# A helical minibinder against Flavobacteriaceae TsaE

The starting design was a 76-residue helical minibinder that laid its first and third helices against TsaE, a tRNA threonylcarbamoyladenosine biosynthesis protein from Flavobacteriaceae. All structures and binding outcomes here were computed, and none was measured.

Target sequence: MFKYHLSEVKDIAEKLIQKVSSNVLLFDGSMGSGKTTLIKAIVKCLGSEDEVSSPTFSIVNEYQIANGQKVYHFDLYRLESLREALDFGIEDYLSSGSWCLIEWPDILKDYLDTDYDVIELNINEDQSRSLKLKFNQHNNTPNHVL

Starting design: SSEADEAAEDEFFALLEEFLKVKDDDSERADAILERQARIARGHPRLRRIFIFQLARVGHRRPPAVVRRVLEILLQ

In silico complex, binder last:
Amino acid sequence: MFKYHLSEVKDIAEKLIQKVSSNVLLFDGSMGSGKTTLIKAIVKCLGSEDEVSSPTFSIVNEYQIANGQKVYHFDLYRLESLREALDFGIEDYLSSGSWCLIEWPDILKDYLDTDYDVIELNINEDQSRSLKLKFNQHNNTPNHVL
Amino acid sequence: SSEADEAAEDEFFALLEEFLKVKDDDSERADAILERQARIARGHPRLRRIFIFQLARVGHRRPPAVVRRVLEILLQ
């Protein structure tokens, strides 16, 4: 559980990356909760110099990080069903081993079942954010470092 | 794509969504869904990839013998 103002987001992204147990991260939060701001900080902490914006219309943006590795950033807001995500070919990204940072993930959750983390963002009355990290792993999931 | 391909895809995805919602105690329906999906996917390379990914993510909800039988159907 983290509480922070958006100005502190770089420090939160650094701590979060060290605590996640999966390369598939689901971002739950209302419009304006700071999901994309946090994702931008995460992508920068992972070593990308690419410009980060929400891919609301393109569905996915790809950012480059070291050693030919990539970050896939999804915005599923405009999709109405799991089928639309699968028509897009999202399973190829999810099985790639690359980072997948997913905004508006509700249509995927039951399909993914396990091996993802949820980052839940809420806006507090003082305009700070509360971040809760929820793990969702099999007993036989590969080791992860927190 | 053809009308037959579209109908097969419609059925496959409807079954996928039903499988995700099926209750643990309705094992006969759960297994019937997987067997039907395998038969549909056998003739459609893209649905085959999606089905293999589905089994990798949620196949553990069913006994290994069921998953093996379903893979045999898929590969016929």

Helix 1 faced the target's R83, L86 and Y111. Helix 3 ran from the target's D87, past a patch formed by E91, L94, S95 and Y111, to the loop carrying L112, D113 and T114. Each mutant was made from the working design, the best binder up to that point, and compared with it.

## The two contact helices

The first mutant combined E9K and R57A. E9 had formed a salt bridge with the target's R83, while R57 had packed on target L112 and hydrogen-bonded to the backbone of L112 and T114. The variant showed far poorer predicted binding and had no reliable pose. Lysine would face a like charge and alanine cannot make those hydrogen bonds, so either could have been responsible.

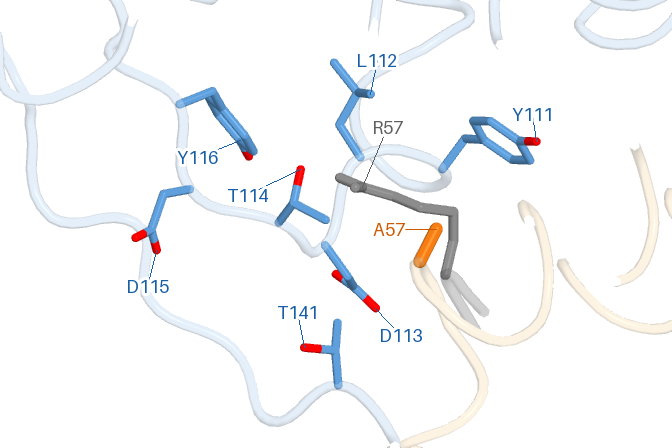
R57A beside target residues Y111 to Y116, with the old side chain in gray, the new one in orange and the target's residues in blue. In every panel, a dashed line is a polar contact in that particular model; some don't hold up in repeat predictions, and the text doesn't count them.

F13K and F53L changed two aromatic residues, F13 lying against the target's R83 and L86, and F53 against its E91, L94, S95 and Y111. Relative to the working design, the pair greatly weakened the modelled association, and the binder's placement became uncertain. Lysine probably suited neither the leucine nor the arginine opposite it, and L53 offered less packing surface than a ring.

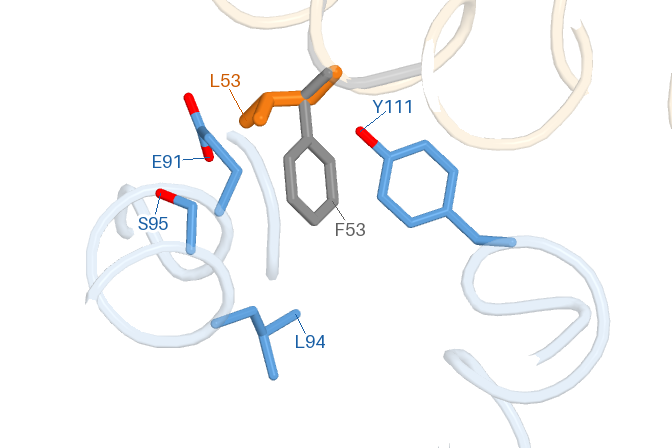
F53L, laid onto the earlier design's pose, with target E91, L94, S95 and Y111.

Next came L16F with R46F. L16 had packed on target Y111, and R46 had paired with target D87 while hydrogen-bonding to the backbone of L86. Incorporating both was predicted to reduce affinity sharply, leaving no dependable pose. Phenylalanine can make neither of arginine's polar contacts, and the extra bulk at 16 may have crowded the interface.

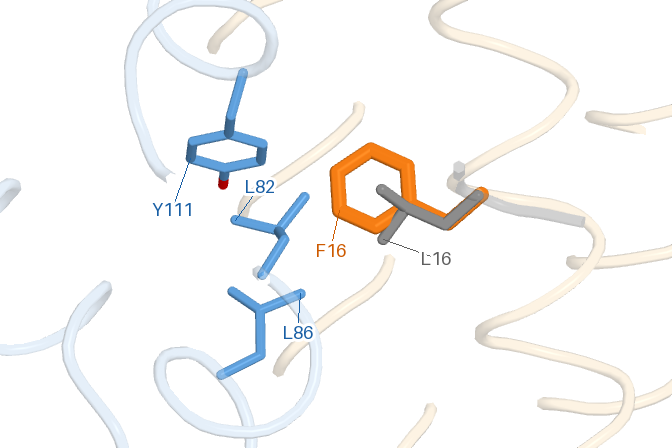
L16F with target L82, L86 and Y111.

Q54Y replaced a glutamine that only grazed target Y111, and R57H replaced the arginine bonded to the target loop. The model suggested that these left affinity much lower than before, and it could not place the binder with confidence. Histidine may have been too short and rigid to reach the loop backbone, though the large tyrosine could also have interfered.

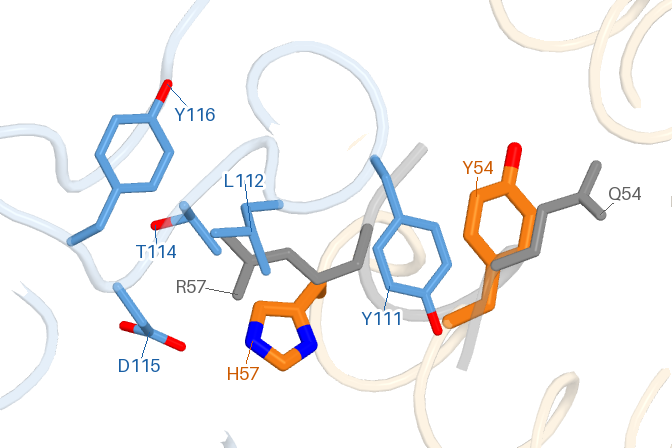
R57H and Q54Y with target Y111, L112, T114 and D115.

L20K and R57I altered the leucine resting on target D110 and Y111, along with the same arginine. This variant showed poorer predicted binding. K20 touched only D110, while I57 packed on target Y111, L112 and D113 without hydrogen bonds. The binder's V58 lost its contact, although L16 and F53 gained some packing. The added nonpolar contact apparently did not repay what was lost.

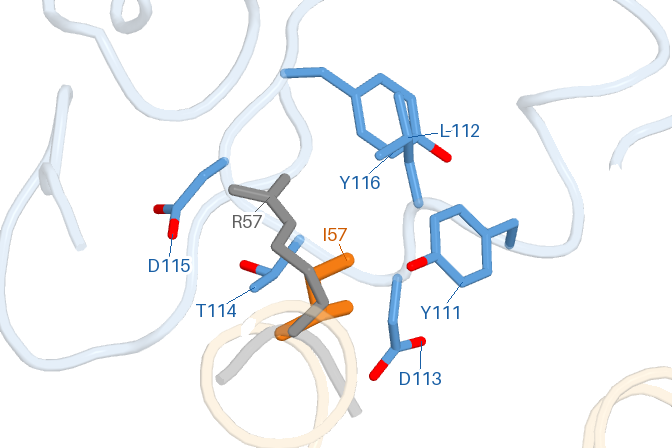
R57I against target Y111, L112, D113 and T114.

## Around the target's R83 and Y111

E6R changed a residue with no steady target contact, and D10S changed a salt-bridge partner of target R83. Together they weakened the predicted association relative to the working design. R6 remained out of contact and S10 merely brushed R83. The missing salt bridge was the simplest explanation, though the added positive charge may have contributed.

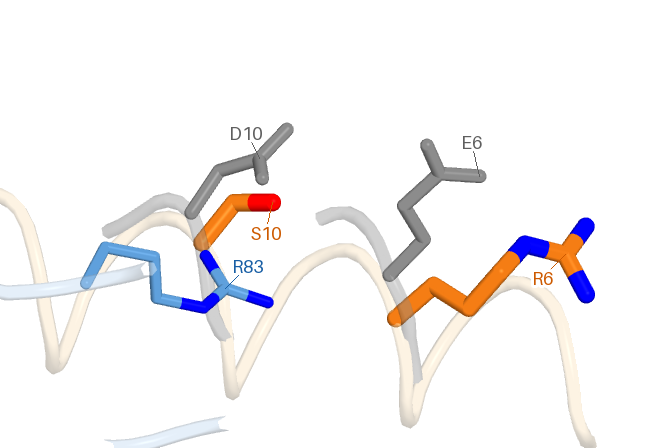
D10S and E6R with target R83.

F13D was paired with R61H, replacing the ring on target R83 and L86 and the arginine bridged to target D113. Incorporating them was expected to reduce affinity severely, and no convincing pose emerged. Aspartate might complement R83 but cannot cover L86, and a mostly neutral histidine would be a poor partner for D113.

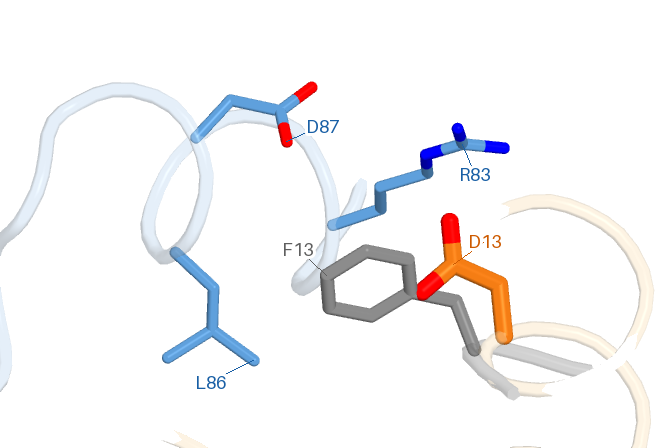
F13D, laid onto the earlier design's pose, with target R83, L86 and D87.

E9W and F53I took out an acid paired with target R83 and the ring on the Y111 patch. The model put affinity far lower than before, with the pose unresolved. Tryptophan cannot form a salt bridge, and isoleucine, like leucine, may have covered too little of the patch.

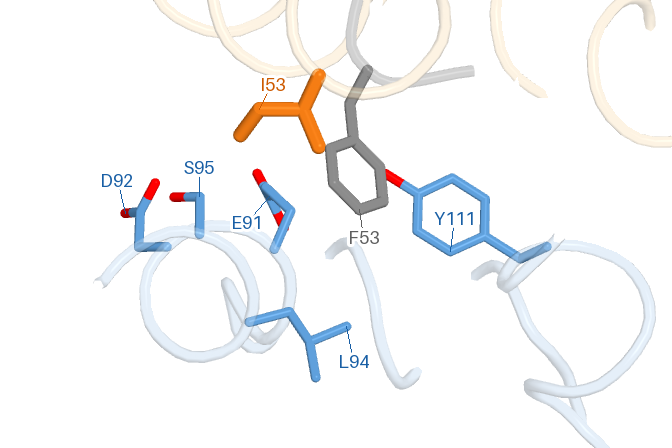
F53I with target E91, L94, S95 and Y111.

In the D10K and R57F mutant, the residues replaced had bound target R83 and the loop backbone, respectively. The variant showed much poorer computed binding and no settled pose. Charge repulsion at R83 was a plausible cause, as was a ring unable to donate hydrogen bonds to the loop.

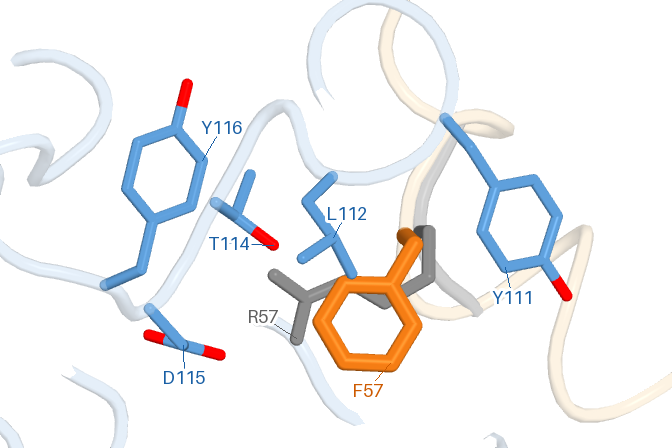
R57F with target Y111, L112, T114 and D115.

## Along helix 3

H60Y replaced a histidine that hydrogen-bonded to target D113 and packed on target H138, and V66T changed a helix 4 residue with no steady contact. The pair left the predicted association about the same, so the working design was retained. Y60 kept the H138 packing but lost the hydrogen bond, while the binder's K23 gained a salt bridge to D113, perhaps in compensation. T66 stayed out of contact.

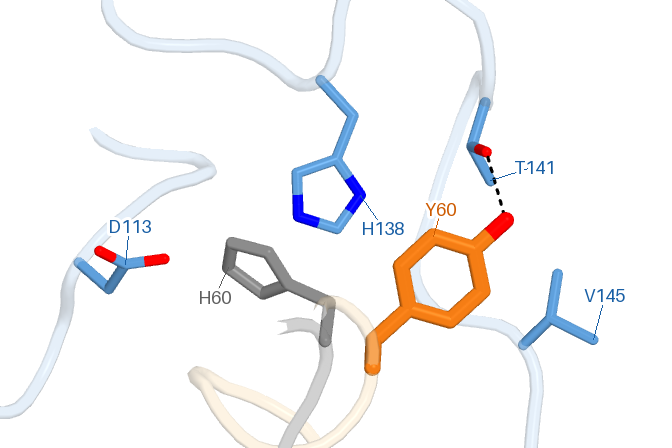
H60Y with target D113, H138, T141 and V145.

R46Y and F53N changed the partner of target D87 and the ring on the Y111 patch. Incorporating them was predicted to reduce affinity. Y46 hydrogen-bonded to D87 and N53 to target E91, but N53 no longer reached L94, S95 or Y111, and the binder's F13, R57 and H60 each lost a contact. Those polar contacts may have helped preserve a pose, since the leucine and isoleucine mutants at 53 had fared worse, but their companion mutations also differed.

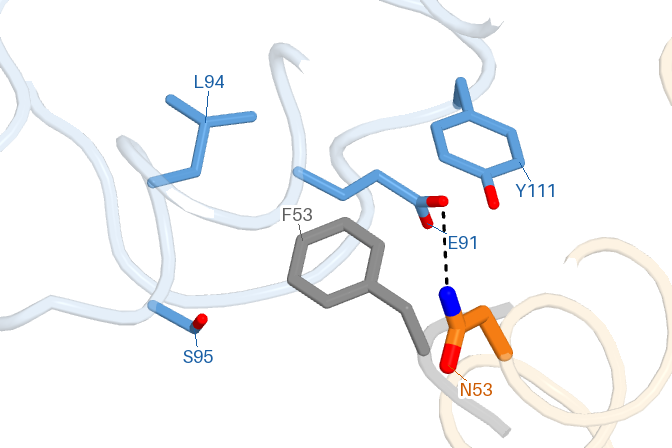
F53N with target E91, L94, S95 and Y111.

F13H and F53P again replaced the rings lying on target L86 and Y111. The model suggested far lower affinity and offered no trustworthy pose. Histidine is smaller and more polar than phenylalanine, and proline probably distorted helix 3 as well as removing its packing surface.

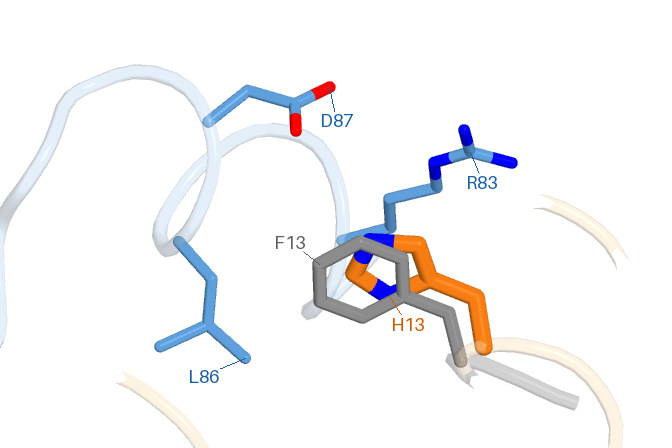
F13H, laid onto the earlier design's pose, with target R83, L86 and D87.

A56S and V58T each introduced a hydroxyl, where A56 had made no steady contact and V58 had packed on target D113. The variant showed better predicted binding and became the working design. S56 still had no steady contact, and T58 kept the packing. Elsewhere, the binder's I50 gained a backbone hydrogen bond with target Y111, and R57 reached the backbone of target D115. Helix 3 may have seated more closely, with threonine a more comfortable neighbour for aspartate.

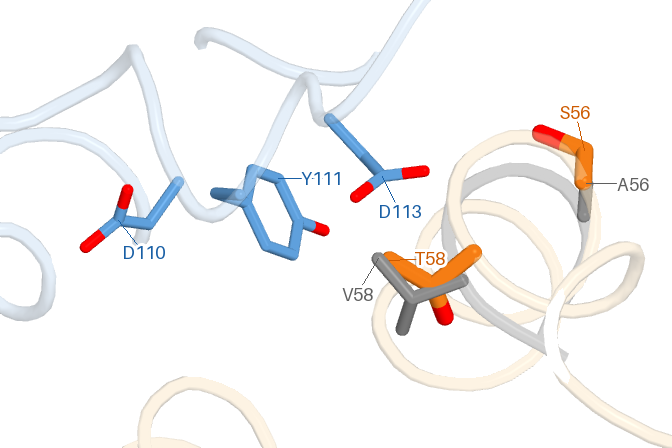
V58T and A56S with target D110, Y111 and D113.

## The binder's outer surface and the Y111 region

R39E in helix 2 and P63D in the loop after helix 3 replaced residues with no steady target contact. Relative to the working design, they strengthened the modelled association, and both were carried forward. Neither new residue touched the target consistently, so the contacts did not explain the gain.

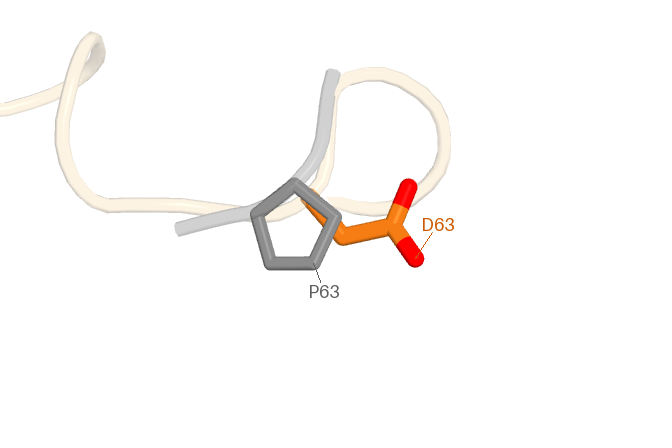
P63D, with no target residue close enough to be drawn.

L16A and L20H changed neighbouring leucines on helix 1. L16 by then packed on target L82 and Y111, and L20 on D110 and Y111. Incorporating the pair was predicted to reduce affinity greatly. A16 lost steady contact, whereas H20 kept its packing and added a hydrogen bond to the D110 backbone. The binder's Q54 and R61 also lost packing. The gap left at 16 seemed the likelier cause, though it was not tested alone.

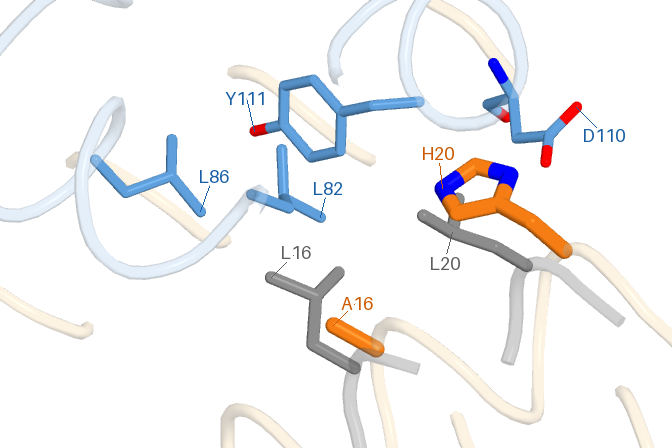
L20H and L16A with target L82, L86, D110 and Y111.

F53R replaced the central ring, which now also touched target L112, and H60D replaced the histidine contacting target D113, T114 and H138. The model left affinity much lower than before, and the pose shifted. R53 engaged target E91 and formed a salt bridge with D92, while D60 scarcely reached H138. The binder's R57 turned to E91 and Y111, and L16 and I50 lost packing. New salt bridges apparently could not replace the hydrophobic fit, and D60 may have been repelled by D113.

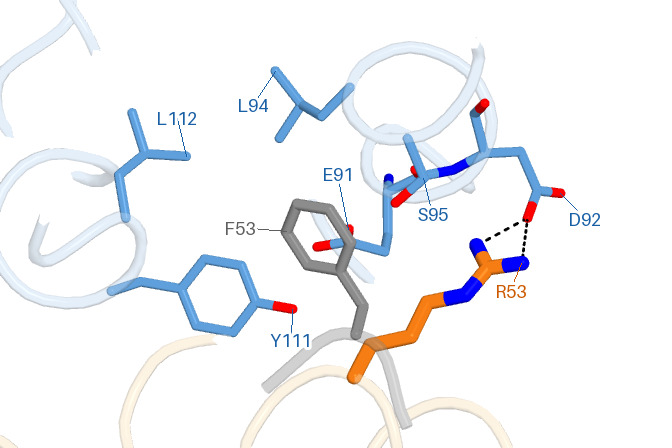
F53R with target E91, D92, L94, S95, Y111 and L112.

## The target loop and D87

R57Q came with G59A. R57 had packed on target L112 and bonded to the backbone of L112, T114 and D115, and G59 had no steady contact. The variant showed better predicted binding and became the working design. Q57 still packed on L112 and now bonded to the backbone of D113 and T114. The binder's H60 gained packing on D113, although L20, K23 and I50 each gave up a contact. Glutamine's flexible amide probably fitted the loop well, and A59, still out of contact, may have stabilized the helix.

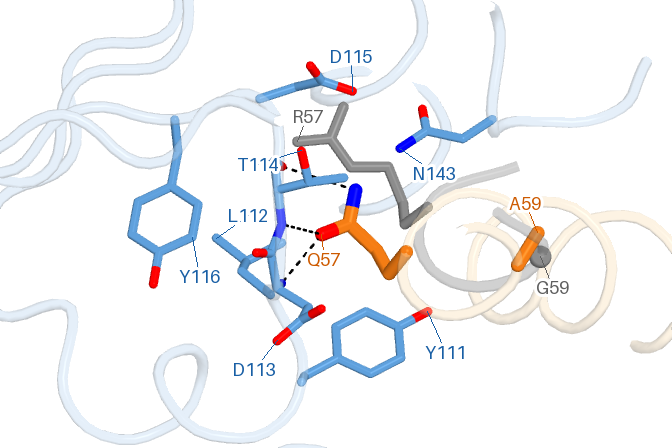
R57Q and G59A with target L112, D113, T114 and D115.

S56A and Q57R restored two starting residues, replacing a serine that grazed target T114 and the glutamine bonded to the loop. Relative to the working design, they weakened the predicted association. A56 made no steady contact, and R57 recovered its earlier bonds, as did the binder's K23 and I50. However, R49 lost a salt bridge to target D92, and H60 lost its packing on D113. Since A59 remained, the result pointed to a benefit from S56, Q57 or both.

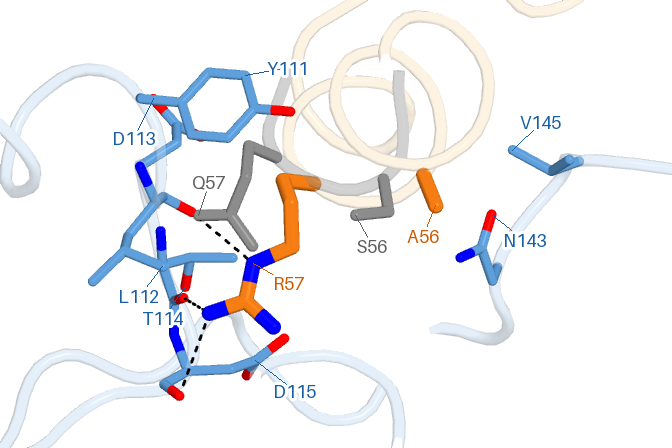
Q57R and S56A with target L112, D113, T114 and D115.

I40A changed a helix 2 residue with no steady contact, and R46K changed the arginine paired with target D87. Incorporating them was expected to leave affinity about the same, and neither was kept. K46 preserved the salt bridge, suggesting that either basic residue could serve, and A40 stayed out of contact. The binder's E9 came close to the like-charged D87, and R49 and H60 each lost a contact, with no clear net cost.

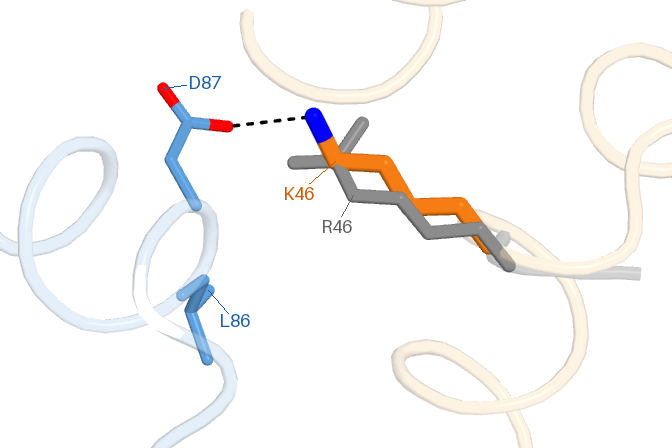
R46K with target L86 and D87.

## What this surface of TsaE favors

The best design carried R39E, A56S, R57Q, V58T, G59A and P63D. It had a confidently modelled interface and far better predicted binding than the start.

Final design: SSEADEAAEDEFFALLEEFLKVKDDDSERADAILERQAEIARGHPRLRRIFIFQLSQTAHRRDPAVVRRVLEILLQ

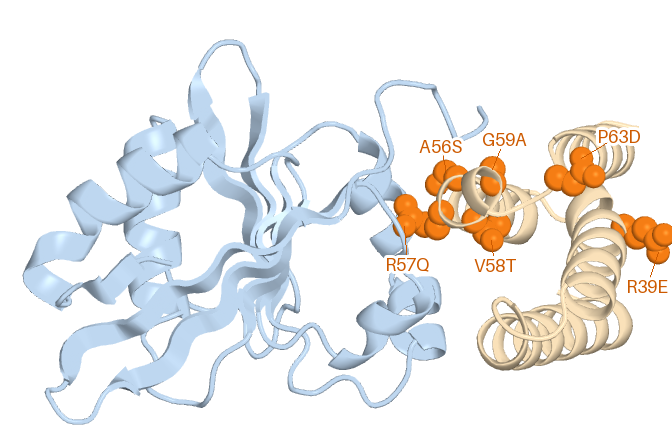
The whole final complex, with the target in pale blue, the binder in pale orange and the side chains that differ from the start as orange spheres.

Because mutations came in pairs, the preferences at single positions remain inferences. The predictions favor a hydrophobic centre, with the binder's F13 on target R83 and L86, L16 and L20 on Y111, I50 on L86 and E91, and F53 across E91, L94, S95, Y111 and L112. Every mutant that replaced F13, L16, L20 or F53 fared worse, even when it added polar contacts.

Around that centre, they favor complementary charges: acids at binder positions 9 and 10 for target R83, arginine or lysine at 46 for D87, and arginines at 49 and 61 for D92 and D113. At the target loop, they favor a flexible hydrogen-bond donor at 57, best seen as glutamine alongside S56, T58 and A59, and a histidine or tyrosine ring at 60 against target H138. They disfavor positive charge facing R83, an acid facing D113, proline within helix 3, and nonpolar or rigid side chains at 57.